The target is GTP cyclohydrolase from Oxalobacteraceae, possibly just one domain of it.

Target sequence: MFIISFTYTKSASEIDPLLTAHRQYLQEHFASGSFVMSGRKVPRNGGIILVDAMERADVEAIMQEDPYFIGDVATYEITEFVPSMTAEILSSFQPVKQN

Starting nanobody, numbered sequentially along the chain: QVQLVESGGGLVQAGGSLRLSCAASGRTYIIQAMGWFRQAPGKEREFVAAIRLSRGNTYYADSVKGRFTISRDNAKNTVYLQMNSLKPEDTAVYYCAAGRINYGGSIDESQVNYWGQGTQVTVSS

Predicted complex (target, then binder):
Amino acid sequence: MFIISFTYTKSASEIDPLLTAHRQYLQEHFASGSFVMSGRKVPRNGGIILVDAMERADVEAIMQEDPYFIGDVATYEITEFVPSMTAEILSSFQPVKQN
Amino acid sequence: QVQLVESGGGLVQAGGSLRLSCAASGRTYIIQAMGWFRQAPGKEREFVAAIRLSRGNTYYADSVKGRFTISRDNAKNTVYLQMNSLKPEDTAVYYCAAGRINYGGSIDESQVNYWGQGTQVTVSS
């Protein structure tokens, strides 16, 4: 699984016009199941997205569709992790087989 | 803009086997799960099997469990349904589906984003 962490590099006046398009982008990927969870950072300087994808290149393609990425209002980091332990409601994300 | 293309349907005698294939093309990086539904004449379309592409988790309807096996080839964006010990009751149009798996491990038909055209499977007694 993957975490997208984005951090704003522009002012609220440059970000706010993109908010509706950014929310529509999130809704599309929640509907497809690519996005599992998203939320704002604390302190509020960006956001976090939990992503289910096969490989990093897929996550990069999804990330580049973000209106915040297209509008160059944030920097992006992608972290991959193996969900070896989860709460029961997320157990379908656990590895099928250990190494 | 995902296209799903099924193949491998046909006529088989009871107790026989068939292997269905479904190839995905287009914007495939947004597909998280693929699976199969079937519709017999005069019946509602029903869930058969699904696989989560990232992890390989598999899910089956009770009516096919132990007889059918779903598998994947992610390099080809293709899923397979190996159907063994076929019965006349398995006669249906089989539809490939791409969508979201519920966290309980099934696909609701309302959660399917893309459908294939369907392939006929006929099991004679």

Every structure here, and every gain, loss or tie, is a computational estimate rather than a measurement.

## Round 1: position 30

Is I30A, in the binder's CDR1, something I'd regret ordering?

Prediction: Not really; binding is about unchanged, and the starting design remains the incumbent.

Ile30 only grazes the target's His29, Ser32 and Ser34. With alanine there, the binder's backbone hydrogen-bonds to target Ser32 and Ser34, and binder Gln32 and Ser54 also pick up contacts. Why these add no net benefit is unclear.

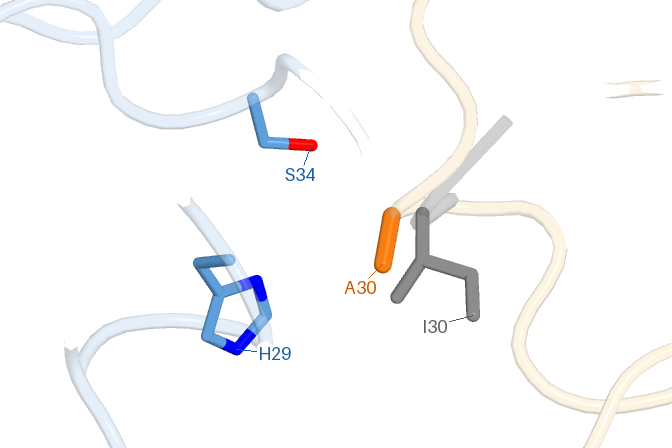
I30A beside target His29 and Ser34, with the old side chain gray, the new one orange and target residues blue. Throughout, dashed lines are the polar contacts of just the one model drawn; a bond that most other predictions lack is treated as absent in the text.

## Round 2: positions 27 and 57

True or false: R27K in CDR1 plus N57E in CDR2 would boost affinity.

Prediction: False; affinity goes down.

Binder Arg27 forms salt bridges with the target's helical Glu28 and Glu65, while binder Asn57 hydrogen-bonds to the backbone of target Ser92 and rests against Val96. The variant has no reliable modelled placement. Lysine may bridge the glutamates less well, or glutamate may suit position 57 poorly; the pair cannot tell us which.

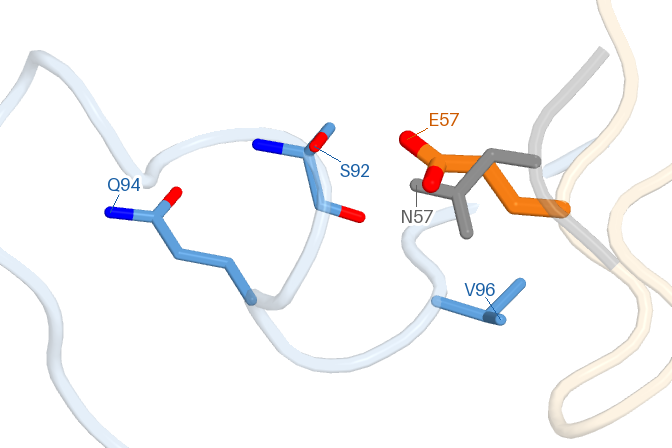
N57E with target Ser92, Gln94 and Val96.

## Round 3: position 30

Is the I30V variant an improvement over the incumbent?

Prediction: Yes, it binds better, and it becomes the incumbent.

Valine keeps isoleucine's branched, nonpolar shape but is a carbon shorter. It brushes the same target residues, His29, Ser32 and Ser34, so the contacts do not explain the gain. It may simply fit more comfortably.

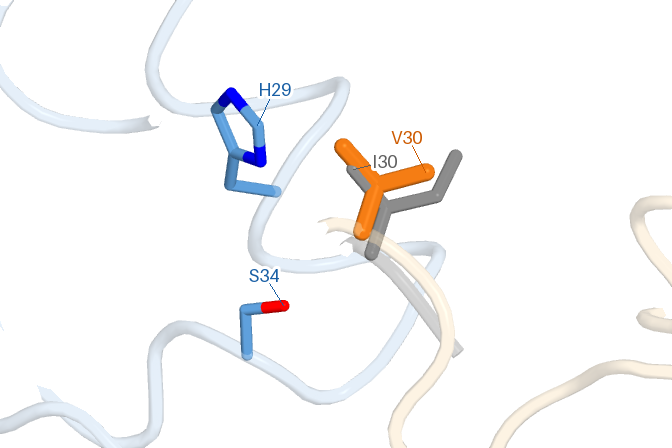
I30V with target His29 and Ser34.

## Round 4: positions 29 and 99

Would I regret ordering Y29G in CDR1 together with G99Y in CDR3?

Prediction: Probably; binding gets far worse.

Binder Tyr29 lies against Asp58, Ala61, Ile62 and Glu65 on a target helix and hydrogen-bonds to Glu65. Glycine removes that side chain, while tyrosine at binder position 99 adds bulk where glycine just skims target Ser32. No dependable bound arrangement emerges, and either substitution could be responsible.

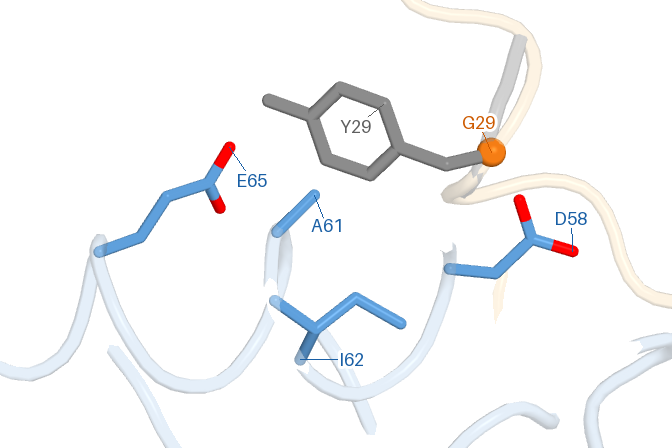
Y29G, laid onto the earlier design's pose, with target Asp58, Ala61, Ile62 and Glu65.

## Round 5: position 30

True or false: V30Q would raise the binder's affinity.

Prediction: False; affinity drops sharply.

Binder Val30 sits lightly against target His29, Ser32 and Ser34, and with glutamine the model cannot settle on a complex. Since alanine, valine and isoleucine are all tolerated, a longer, polar side chain is probably hard to accommodate here.

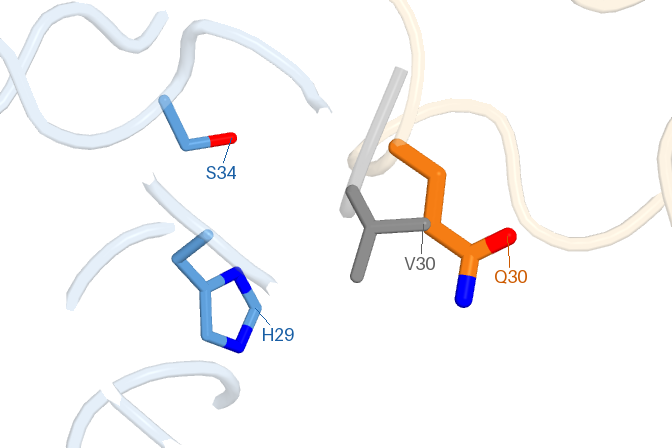
V30Q with target His29 and Ser34.

## Round 6: position 103

Does Y103R, in CDR3, improve on the incumbent?

Prediction: No, its binding is on par, so the incumbent stays.

In the incumbent, binder Tyr103 leans on target Ile89, and arginine does likewise, presumably through the hydrocarbon part of its side chain. Binder Arg100 loses its hydrogen bond to the backbone of target Phe30 at no evident net cost. An aromatic ring seems optional here.

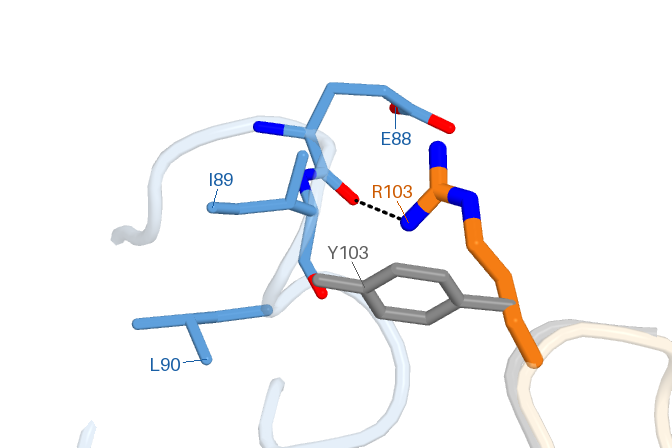
Y103R with target Glu88, Ile89 and Leu90.

## Round 7: position 57

Is N57D an order I'd regret, binding-wise?

Prediction: Probably; binding weakens.

Binder Asn57 hydrogen-bonds to the backbone of target Ser92, which aspartate hardly reaches. Binder Arg52 also loses hold of target Ser92 and Phe93, and binder Gln32 no longer packs against target Ser34. Asparagine's amide can donate a hydrogen bond and a carboxylate cannot, which may explain this result and would also fit the glutamate in round 2.

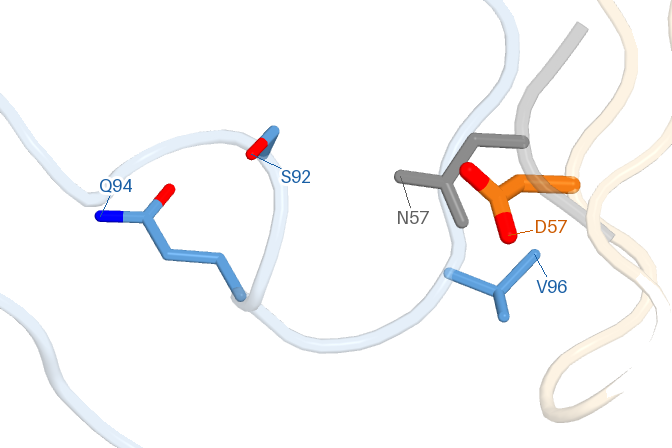
N57D with target Ser92, Gln94 and Val96.

## Round 8: position 29

True or false: Y29L would strengthen binding.

Prediction: False; affinity falls steeply.

Leucine is hydrophobic, but it lacks the broad ring that binder Tyr29 lays across target Asp58, Ala61 and Ile62, and the hydroxyl that can bond to Glu65. The variant finds no convincing position on the target. Hydrophobicity alone appears insufficient on this helix.

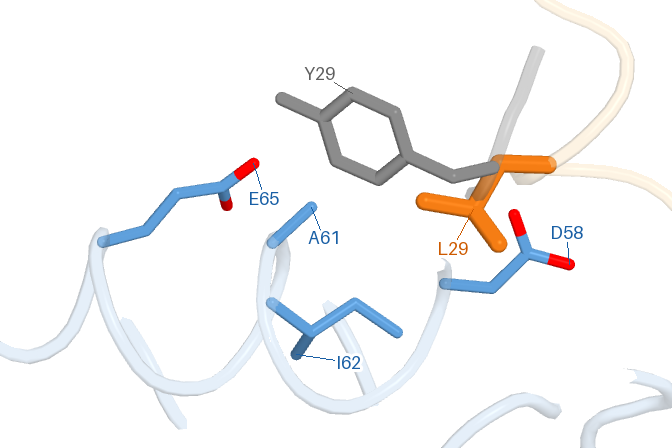
Y29L with target Asp58, Ala61, Ile62 and Glu65.

## Round 9: position 54

Is S54Y, in CDR2, an improvement over the incumbent?

Prediction: No, it's a long step backward for binding.

Binder Ser54 hydrogen-bonds to target Asp52 and nestles against Met54. Tyrosine also has a hydroxyl, but holds it at the far end of a large ring. The modelled complex becomes uncertain, plausibly because that ring has no room.

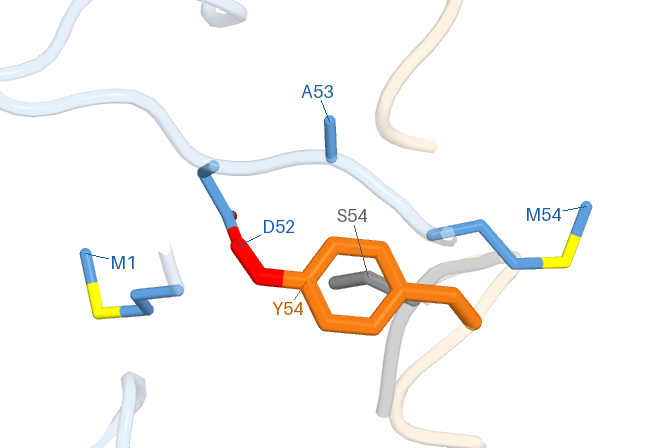
S54Y with target Met1, Asp52, Ala53 and Met54.

## Round 10: positions 29 and 54

Would I be sorry to have ordered Y29N with S54A?

Prediction: Probably; binding is much poorer.

Asparagine gives up the ring that binder Tyr29 sets against the target's Asp58-to-Glu65 helix, and alanine removes the hydroxyl that binder Ser54 offers to target Asp52. No trustworthy placement results. Losing Tyr29 could be enough, as round 8 suggests, so alanine's own effect remains unknown.

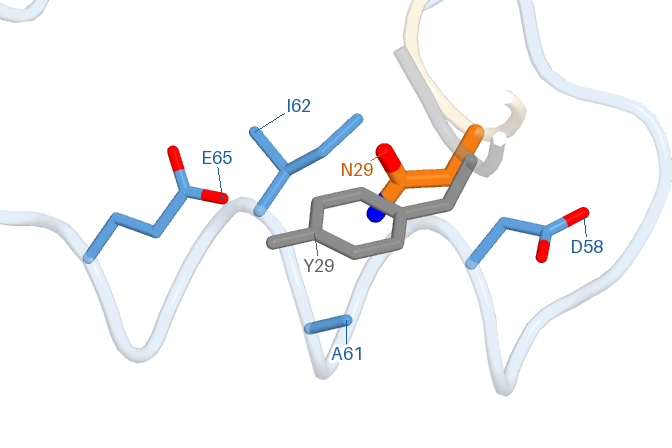
Y29N with target Asp58, Ala61, Ile62 and Glu65.

## Round 11: positions 53 and 100

True or false: L53V in CDR2 plus R100S in CDR3 would boost affinity.

Prediction: False; affinity goes far down.

Binder Leu53 rests on target Met54, while binder Arg100 hydrogen-bonds to the backbone of target Phe30 and lies against Gly33. Both replacements are shorter and may fall short of those partners, but the variant's placement is too uncertain to check, and neither is tested alone.

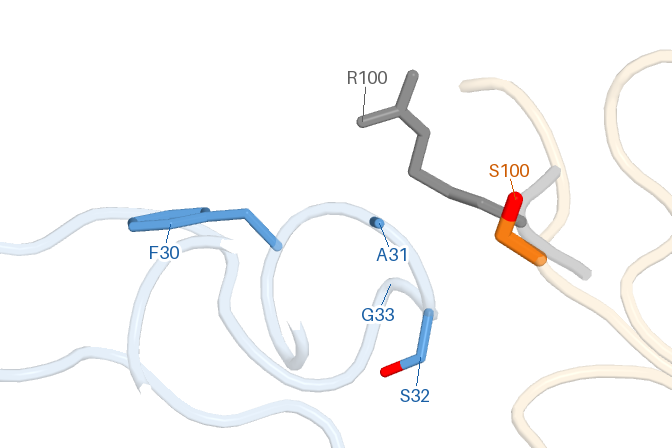
R100S with target Phe30, Ala31, Ser32 and Gly33.

## Round 12: position 53

Does the L53I variant beat the incumbent?

Prediction: No, binding takes a step backward.

Binder Leu53 packs against target Met54, whereas isoleucine makes only glancing contact, and neighbouring binder Ser54 loses its packing there too. The two side chains are the same size, so shape is the likely cause: isoleucine, like the valine in round 11, branches right beside the backbone.

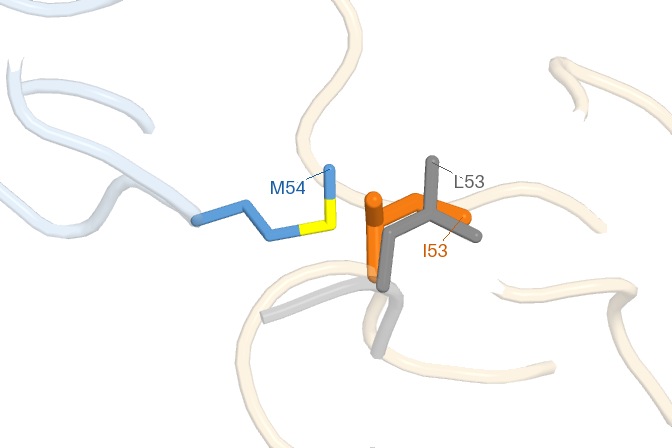
L53I with target Met54.

## Round 13: position 32

Is Q32M, in CDR1, something I'd regret ordering?

Prediction: Probably; binding gets worse.

Binder Gln32 sits against the target's loop residues Gly33 and Ser34 and hydrogen-bonds to Ser34. Methionine, similar in length but nonpolar, keeps only the Gly33 contact. This loop seems to favor a hydrogen-bonding partner.

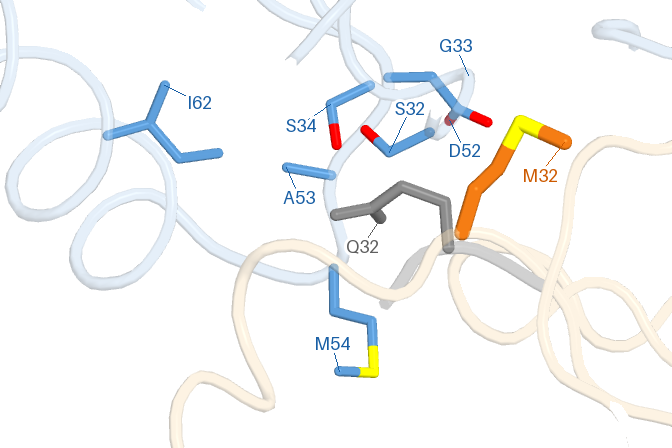
Q32M with target Ser32, Gly33, Ser34, Asp52 and nearby residues.

## Round 14: position 32

True or false: Q32S would increase affinity.

Prediction: True; affinity rises greatly, and this variant becomes the incumbent.

The binder's new serine gives up glutamine's contacts with target Ser34, but stays against Gly33 and hydrogen-bonds to the backbone of target Ser32. The backbone of binder Val30 also gains hydrogen bonds to target Ser32 and Ser34. A small polar residue may let CDR1 settle closer. Similar backbone bonds bring no gain in round 1, so they are unlikely to be the whole explanation.

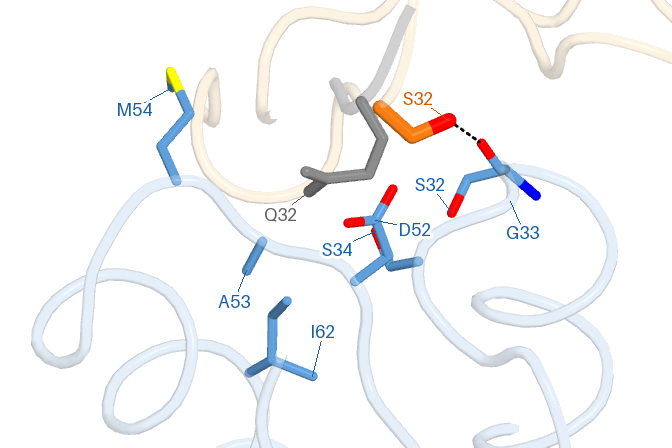
Q32S with target Ser32, Gly33, Ser34, Asp52 and nearby residues.

## Round 15: positions 52 and 103

Is R52P in CDR2, paired with Y103I in CDR3, an improvement over the incumbent?

Prediction: No, binding is far weaker.

Binder Arg52 forms a salt bridge with target Asp52, hydrogen-bonds to Ser92 and packs against Phe93; binder Tyr103 touches target Ile89. The variant yields no credible complex. Proline, which is uncharged and constrains the backbone, is the likelier culprit given that position 103 tolerates arginine, but the pair does not prove it.

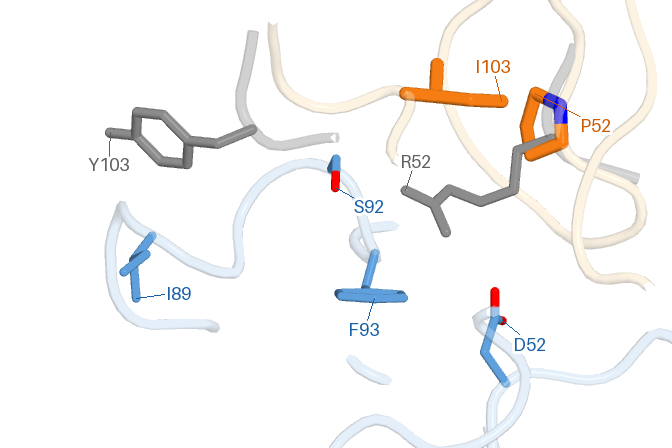
R52P and Y103I, laid onto the earlier design's pose, with target Asp52, Ile89, Ser92 and Phe93.

## Round 16: positions 55 and 104

Would I regret ordering R55Y in CDR2 along with G104Y in CDR3?

Prediction: No, binding improves, and the variant becomes the incumbent.

Binder Arg55 packs against target Pro83. Tyrosine keeps that contact, adds Pro95 and hydrogen-bonds to the backbone of target Met1, while binder Asn57 gains a hydrogen bond to the backbone of target Gln94. Binder position 104 makes no lasting target contact before or after. Aromatic rings pair well with prolines, which points to Tyr55, though neither substitution is isolated.

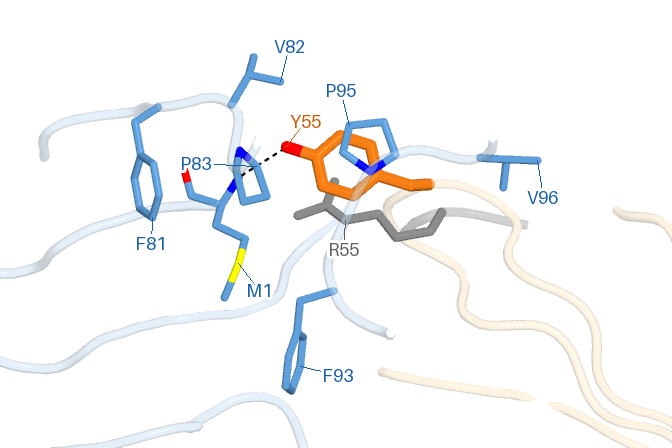
R55Y with target Met1, Pro83, Pro95 and nearby residues.

## The best design

The best design carries I30V, Q32S, R55Y and G104Y. It is predicted to bind far better than the starting nanobody, with a confidently modelled interface.

Final sequence: QVQLVESGGGLVQAGGSLRLSCAASGRTYVISAMGWFRQAPGKEREFVAAIRLSYGNTYYADSVKGRFTISRDNAKNTVYLQMNSLKPEDTAVYYCAAGRINYYGSIDESQVNYWGQGTQVTVSS

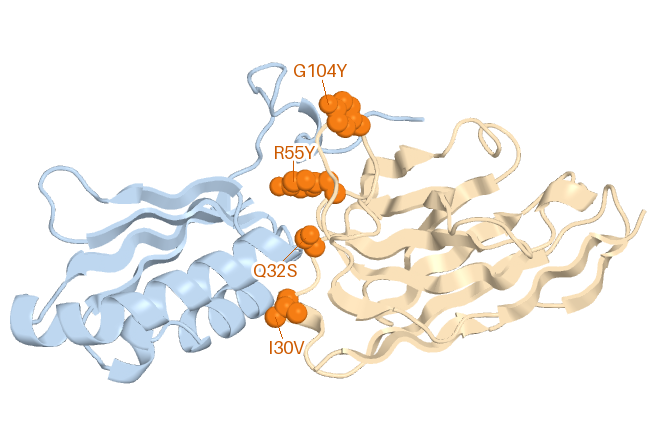
The final complex, with the target pale blue, the binder pale orange and side chains that differ from the start as orange spheres.

## What does this target want from a binder?

In CDR1, the predictions favor keeping Tyr29 against the target's Asp58-to-Glu65 helix, with Arg27 alongside to pair with target Glu28 and Glu65. Facing the target's Ser32-to-Ser34 stretch, they favor compact side chains: valine at binder position 30 and serine at 32.

In CDR2, they favor Arg52 and a small Ser54 engaging target Asp52, leucine at 53, and the neutral amide of Asn57 near the target's backbone. Tyr55 appears to suit target Pro83 and Pro95, though it is tested only with Tyr104. Framework Asn74 touches target Met54, and CDR3's Arg100 touches target Gly33, but neither they nor Arg27 and Arg52 are varied alone. Binder position 103 accepts tyrosine or arginine.

On the binder, the predictions argue against replacing Tyr29, and against glutamine at 30, methionine at 32, isoleucine at 53, a bulky ring at 54 and an acidic side chain at 57.